# Designing a minibinder for intracellular protease 1

The target is intracellular protease 1 from Methanomassiliicoccales.

Target sequence: MHTGILVYDTCAQFEVMFASWILKDKGEVVTYGLEMRDYESMEGFRLRPHRLLEDMIPDEISLFIIPGGQPDVIAGNMILGKKLRGLNDRGKLLAAICGGPVHLGKAGVLQGKRFTTSVYEERKGDFEGGTYVDEDLVEDGNVITAWPNAYADFAIALGRRMNAFKDEAEEQQVIHIIKEFKRE

Starting binder sequence: SDDDRDRSARVALAQLRRLVRRLRRNPNDPGLMFFLFISLRYYARNSPNFADEFQELLDELYEIYRRVQQ

Predicted starting complex, target first:
Amino acid sequence: MHTGILVYDTCAQFEVMFASWILKDKGEVVTYGLEMRDYESMEGFRLRPHRLLEDMIPDEISLFIIPGGQPDVIAGNMILGKKLRGLNDRGKLLAAICGGPVHLGKAGVLQGKRFTTSVYEERKGDFEGGTYVDEDLVEDGNVITAWPNAYADFAIALGRRMNAFKDEAEEQQVIHIIKEFKRE
Amino acid sequence: SDDDRDRSARVALAQLRRLVRRLRRNPNDPGLMFFLFISLRYYARNSPNFADEFQELLDELYEIYRRVQQ
């Protein structure tokens, strides 16, 4: 059982780096791409996926994370849609941030669910059947969605859902590190 | 393709304009400001047919940033 993270051209890696850091102690973090090639992140990182998304086995996933980016690079991809539906049908945790929720919407995963996204106003048609909530982070069942400014809260929420913190003290220490950037 | 790139840039421009307006109304949001600096700089560099529009929006973001520093 591992955490999967989607990689694609324009993906915003900063949005998922804290989540990846927290979750590495709970199991493997595995990146998936539609092709086995180097992708360019929004920040300019060259990212080679660990595995093909087509080869992903839904039963091996505990949590799948979709970073933001330009949705139209991969929106409507049939392999992505099939894999997201397979994860959803098995009750696996699905997390998406910024423009990432578009892919959940297009896969039909948001039917009957509360969610948020920073692109709602521009992409309402992609979210039919879901209930948009104007909050920075929304959890509903197996789905966790967030605005890009909430990338630290997104990581903490995923850590909680995956039982990544030993105790409340460790959780507060991590919160202090990633949200309160003070020397003293 | 160039047509796909332009369509994507047009959508991104609309989104990022709205987010800059949101930040202007509530400028004490360092996460959104950080995201907007990264995004606008990326698109200004990688969307040649819209570079001026993205640069203009990036200049607006910089003005918001300067006011928060005062």

All structures and binding changes described here come from computational prediction, and none has been measured.

## Binder helices 1 and 2

The first mutant changes binder Arg22 to Phe in helix 1, along with Gly31 to His, Phe34 to Val and Tyr42 to Gln in helix 2. It ranks lower than the start, which remains the parent sequence, the best design so far and the basis for the next mutant. Neither binder can be placed reliably on the target, so contacts cannot explain the difference.

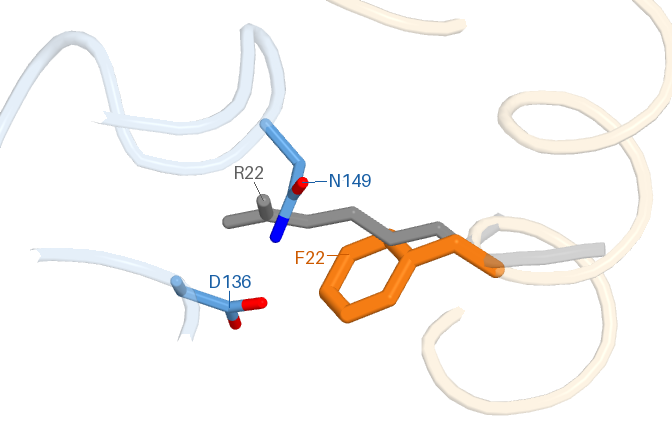
Arg22 to Phe near target Asp136 and Asn149, with the old binder overlaid on the new pose, the old side chain gray, the new one orange and target residues blue. Each close-up shows one of several predicted models, with close polar atoms joined by dashes; the text goes by what most predictions agree on, which may be fewer bonds.

Combining Ala9 to Val and Ala14 to Tyr in helix 1 with Phe34 to Arg in helix 2 leaves the ranking about the same. Despite the added bulk and charge, the binder's position is still uncertain, and the mutations are dropped.

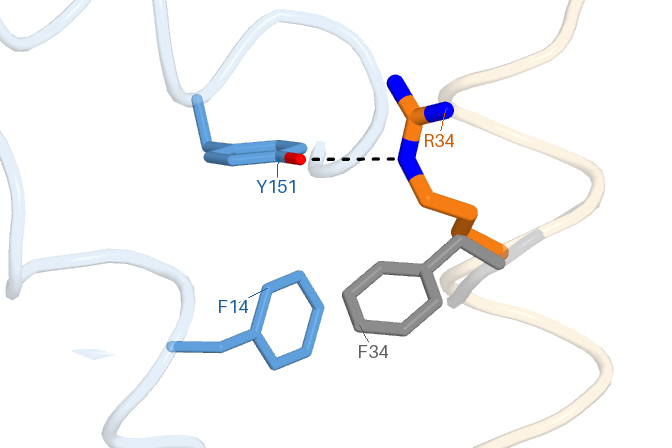
Phe34 to Arg beside target Phe14 and Tyr151.

Ser39 to Leu, alone in helix 2, comes out behind in the prediction. A branched hydrocarbon replaces a small polar side chain, but there is no dependable structure from which to read a cause. Ser39 stays.

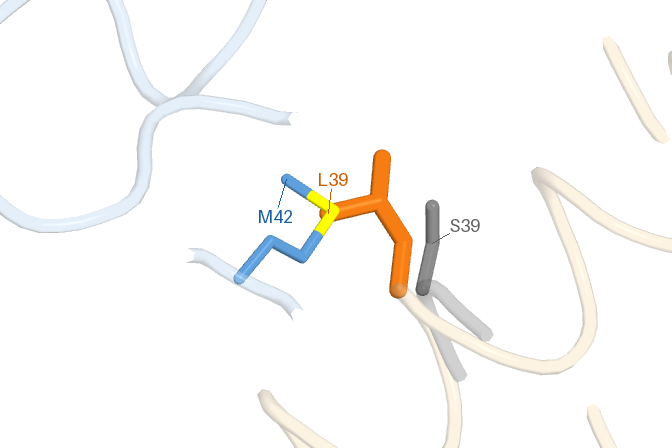
Ser39 to Leu near target Met42.

Next come Arg22 to Met and, in helix 2, Leu32 to Met. This mutant ranks far higher and becomes the parent sequence. The binder now has a defined position, with both methionines against target Trp147 and Met32 also against target Asn149. Flexible, sulfur-containing side chains plausibly fit well around the broad indole ring, although the pair does not reveal which mutation matters more.

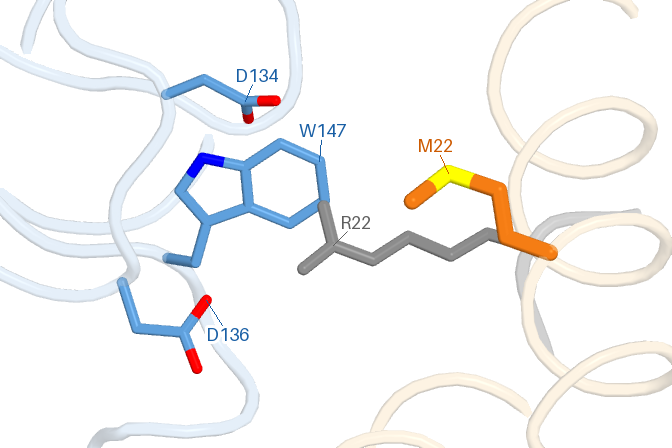
Arg22 to Met with target Asp134, Asp136 and Trp147.

## The surfaces around target Glu122 and Trp147

A mutant carrying Gln15 to Met, Gly31 to Asn, Met32 to Leu and Glu60 to Gln is expected to reduce affinity and is set aside. In helix 1, Met15 lies against target Ser118 and Val119. Binder Asn31 gains a hydrogen bond to target Tyr151, while position 60, in helix 3, makes no lasting contact in either form. Binder Leu32 keeps target Asn149 but loses Trp147, which may outweigh the gains.

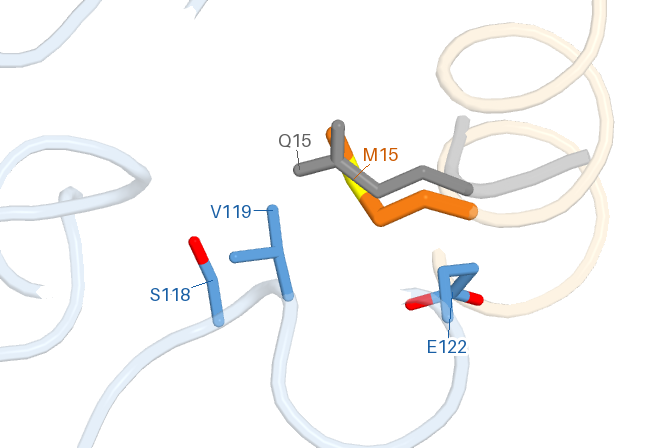
Gln15 to Met among target Ser118, Val119 and Glu122.

Gln15 to Met appears again, now with Val11 to Gln, Leu19 to Ser and Ser39 to Ala. The combination comes out ahead in the prediction, and all four mutations are carried forward. Where Val11 has no regular partner, Gln11 reaches from helix 1 to touch target Glu122 and hydrogen bond with target Arg123, suggesting that an amide suits this charged patch. Position 15 shifts its packing from target Val119 and Glu122 to Ser118 and adds a backbone hydrogen bond with Glu122. Binder Ser19 gives up most of leucine's contact with target Trp147, and Ala39, like serine, only grazes target Met42.

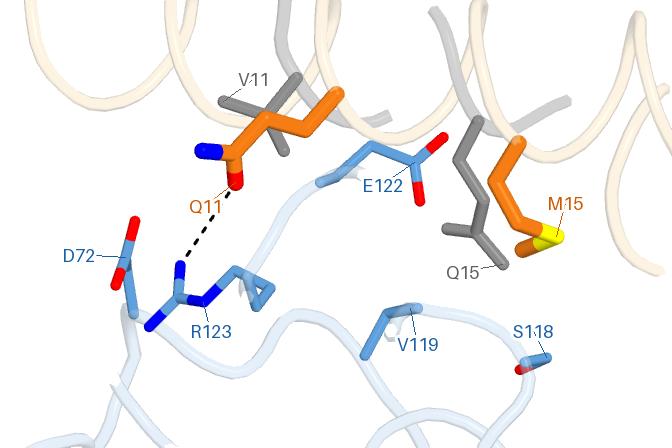
Gln15 to Met and Val11 to Gln with target Asp72, Ser118, Val119, Glu122 and Arg123.

With Phe34 to Met and Phe35 to Thr in helix 2, the binder ranks far lower. In the parent sequence, Phe34 rests on target Phe14 and Tyr151, and Phe35 on target Phe14, Cys98 and Pro148. The mutant no longer settles into a reliable position. The rings probably anchor the helix on this largely hydrophobic surface, though their separate contributions are unresolved, and both are retained.

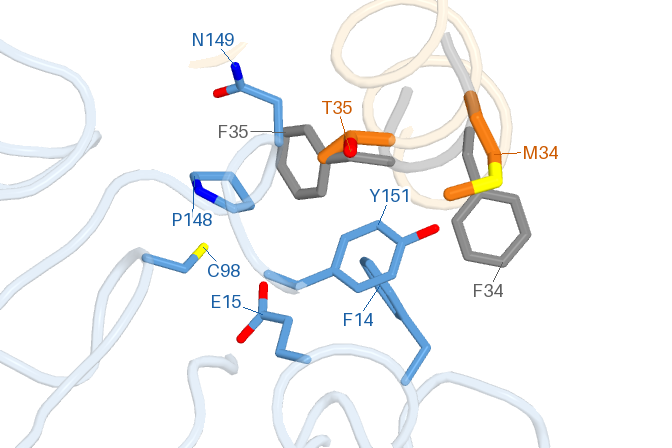
Phe35 to Thr and Phe34 to Met near target Phe14, Cys98, Pro148 and Tyr151.

The single mutation Met32 to Gln is expected to reduce affinity sharply. Methionine lies against target Trp147 and Asn149, whereas with glutamine the whole binder's placement becomes uncertain. Because the side chains are similar in length, the likely problem is a polar amide where nonpolar packing is needed. Met32 stays.

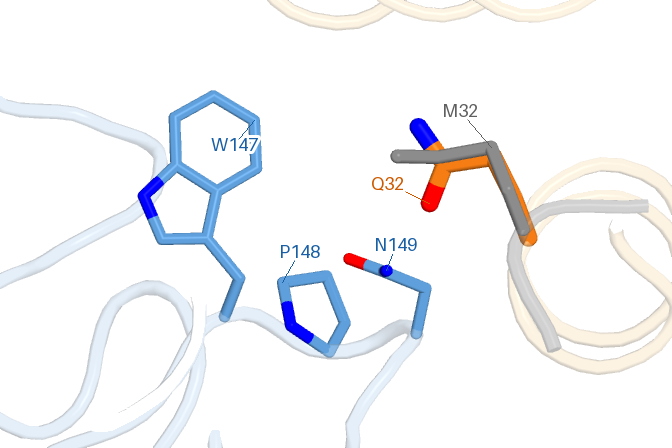
Met32 to Gln beside target Trp147, Pro148 and Asn149.

Pairing Met15 to Phe with Arg18 to Tyr in helix 1 puts the mutant far behind in the prediction, so neither is kept. The original Arg18 forms a salt bridge with target Glu122, hydrogen bonds to the backbone of target Ser118 and leans on target Glu121. Tyrosine cannot supply that charge, and a rigid ring at position 15 may fit poorly against target Ser118. Both explanations are inferences, as the mutant has no trustworthy docked structure.

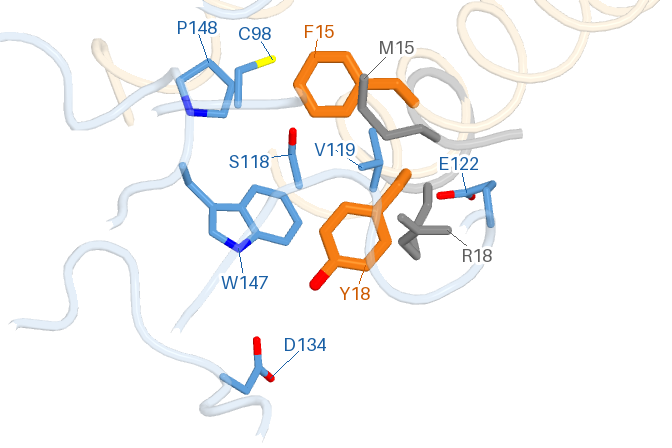
Arg18 to Tyr and Met15 to Phe, overlaid on the parent's pose, near target Ser118, Val119, Glu122 and Trp147.

Met32 to Leu together with Phe34 to Trp also ranks far lower and is discarded. Binder Trp34 meets the same target residues as phenylalanine, Phe14 and Tyr151, while Leu32 again loses target Trp147. The shorter reach of leucine is a plausible cause, but a cost from the bulkier tryptophan cannot be excluded.

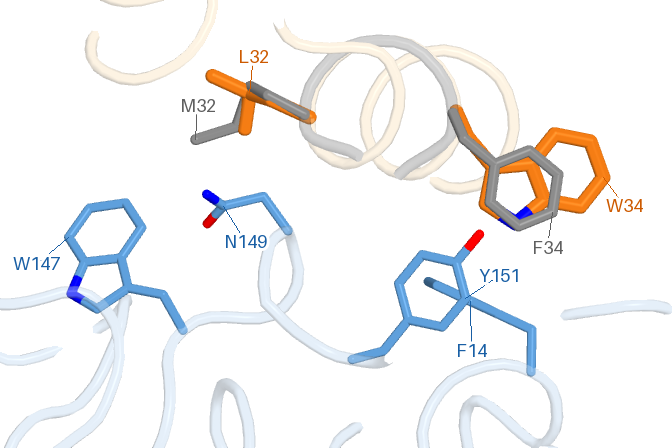
Phe34 to Trp and Met32 to Leu with target Phe14, Trp147, Asn149 and Tyr151.

## Helix 1 and the target's aspartates

Met22 to Arg, a return to the starting residue, is expected to enhance affinity and enters the parent sequence. The side chain exchanges packing against target Trp147 for a salt bridge with target Asp136, so charge pairing appears more valuable here. In hindsight, the earlier gain from the two methionines probably owes more to Met32: a mutation carried forward in a group need not be helpful itself.

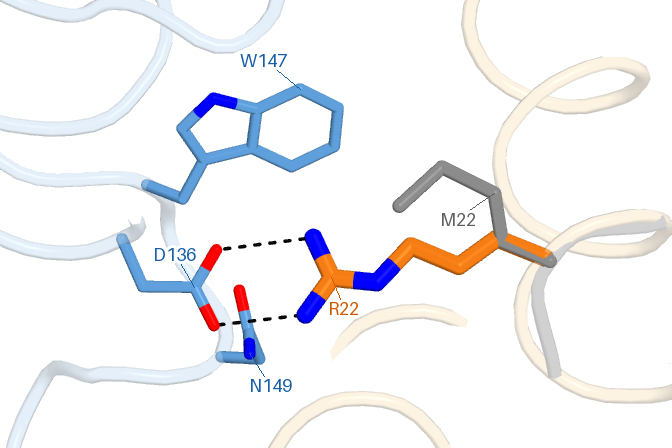
Met22 to Arg near target Asp136, Trp147 and Asn149.

Changing Arg7 to Lys and Arg22 to Asn sends the binder far down the ranking. Both salt bridges disappear, from position 7 to target Asp72 and from position 22 to target Asp136, and neither replacement finds a stable partner. Lysine keeps the charge but may lack the reach or geometry of arginine, while asparagine is short and neutral. The arginines remain.

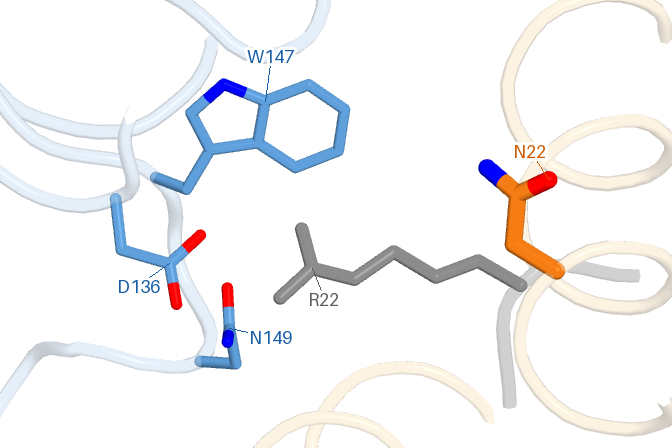
Arg22 to Asn near target Asp136, Trp147 and Asn149.

## The surface around target Phe14 and Met42, and its polar flanks

Ala9 to Asp, Ala39 to Phe and Arg41 to Gly together come out ahead in the prediction, giving a new parent sequence. Whereas Ala39 only brushes target Met42, Phe39 nestles among target Ala12, Phe14, Met42, Gly69 and Cys98. Binder Asp9 and Tyr43 gain hydrogen bonds to target Gln70, and position 41 has no persistent contact before or after. Filling a mostly nonpolar space probably helps, but the hydrogen bonds may share the credit.

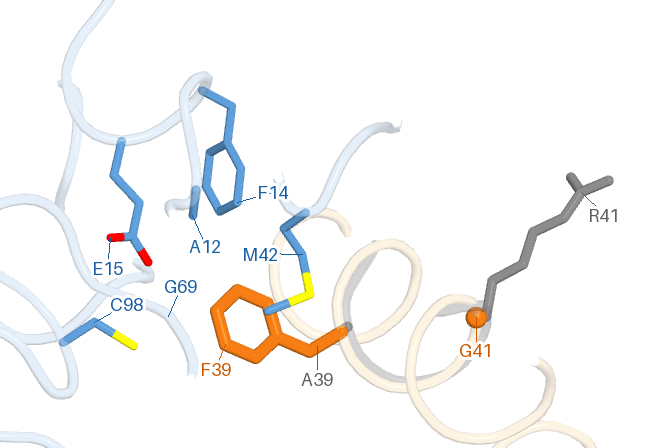
Ala39 to Phe and Arg41 to Gly with target Ala12, Phe14, Met42, Gly69 and Cys98.

The next mutant combines Asp9 to His, Gln11 to Asn, Arg18 to Val and Phe35 to Tyr. It ranks lower and is not adopted. His9 loses the hydrogen bond to target Gln70, and Asn11 bonds to target Asp72 instead of Glu122 and Arg123. Val18 still touches target Glu121 but lacks arginine's salt bridge and hydrogen bond. Tyr35 keeps phenylalanine's partners, so the lost polar contacts seem the likelier cause, though binder Ile38 also loses target Glu43 and binder Phe39 loses target Phe14.

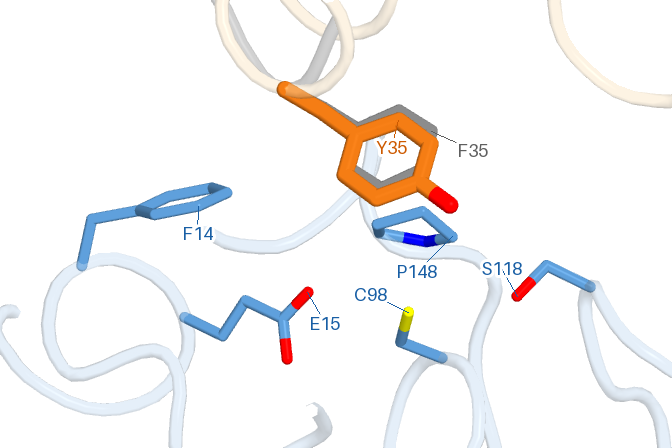
Phe35 to Tyr among target Phe14, Glu15, Cys98, Ser118 and Pro148.

A large drop in affinity is predicted for Arg18 to Gly, Arg22 to Gln and Gly31 to Asp, and the parent sequence stands. Binder Asp31 gains packing and a hydrogen bond with target Tyr151, but positions 18 and 22 disengage, giving up their salt bridges to target Glu122 and Asp136. Binder Asp29 also loses its hydrogen bond to target Asn149. The new contact apparently cannot offset these losses, and glycine may also loosen helix 1.

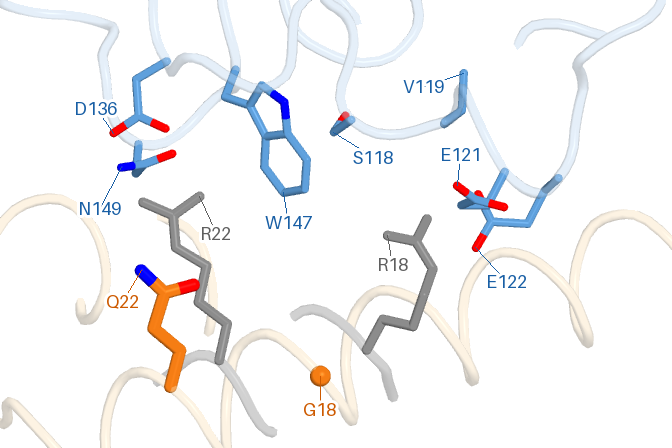
Arg18 to Gly and Arg22 to Gln with target Ser118, Glu121, Glu122 and Asp136.

Gln11 to Glu with Met32 to Phe comes out behind in the prediction and is dropped. Glu11 forms a salt bridge with target Arg123 but sits close to target Asp72, which may repel it. Phe32 keeps methionine's partners, and binder Arg7 gains a salt bridge with target Asp72. However, binder Asp29, Phe35 and Phe39 lose target Asn149, Cys98 and Gly69, respectively. Either charge repulsion or a disturbed fit of helix 2 could be responsible.

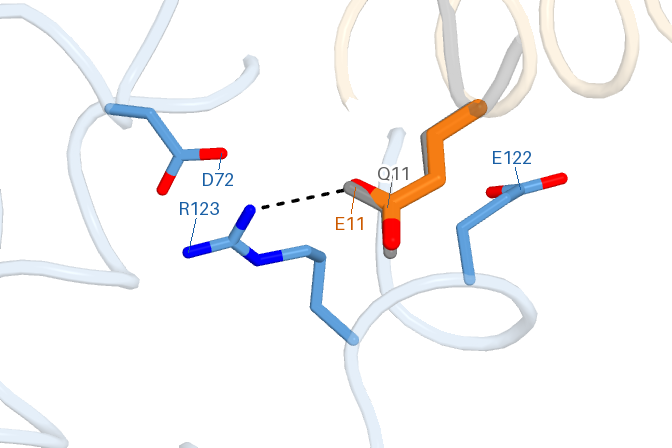
Gln11 to Glu near target Asp72, Glu122 and Arg123.

On its own, Phe39 to Gln ranks lower. Glutamine keeps target Met42 but loses Ala12, Phe14, Gly69 and Cys98. This mutant isolates position 39 and supports the inference that a broad aromatic ring fills the space better than a slender polar chain. Phe39 is retained.

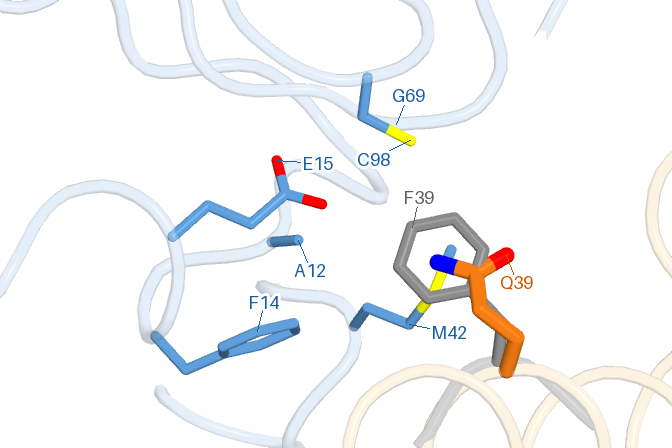
Phe39 to Gln among target Ala12, Phe14, Met42, Gly69 and Cys98.

A mutant with Gln11 to Ala, Met32 to Leu, Ile38 to Val and Tyr42 to Trp ranks about level with the parent sequence, which is kept. Ala11 gives up glutamine's hydrogen bonds, Val38 keeps target Phe14 and Met42 but loses Glu43, and Trp42 covers target Thr10 and Met42 as tyrosine does. Here Leu32 does reach target Trp147, which may be why it is tolerated. The contacts do not explain why the losses cost so little overall.

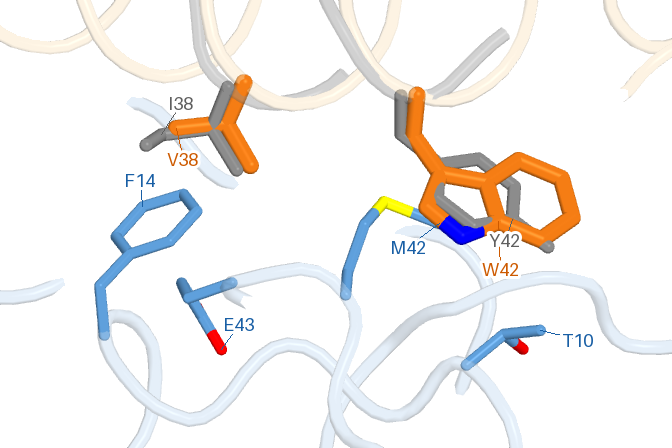
Ile38 to Val and Tyr42 to Trp with target Thr10, Phe14, Met42 and Glu43.

## The whole interface

The best design is the mutant that introduces Ala9 to Asp, Ala39 to Phe and Arg41 to Gly. It also inherits Gln11, Met15, Ser19 and Met32, ranks far higher than the start and has a confidently predicted interface.

Final binder sequence: SDDDRDRSDRQALAMLRRSVRRLRRNPNDPGMMFFLFIFLGYYARNSPNFADEFQELLDELYEIYRRVQQ

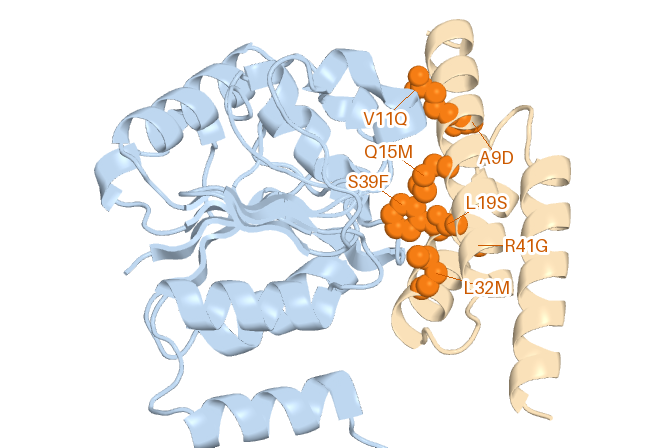
The final complex, with the target pale blue, the binder pale orange and side chains that differ from the start as orange spheres.

On binder helix 2, the predictions favor a hydrophobic face. Single mutations support methionine at position 32, against target Trp147, and phenylalanine at 39, near target Met42 and Cys98. Hydrophobicity at 39 is not sufficient alone, since leucine there sets the starting design back. The predictions also favor keeping Phe34 and Phe35 around target Phe14, while positions 38 and 42 appear to accept similar aliphatic and aromatic side chains, respectively.

On binder helix 1, they favor arginine at 22 for target Asp136 and, judging from grouped mutations, at 18 for target Glu122. Support is less direct for Arg7, a flexible Met15, and hydrogen bonding from Asp9 and the apparently replaceable Gln11. The changes to avoid, by these predictions, are glutamine at 32 or 39, loss of contact between position 32 and target Trp147, removal of the paired rings or the salt-bridging arginines, and possibly a negative charge at 11 beside target Asp72.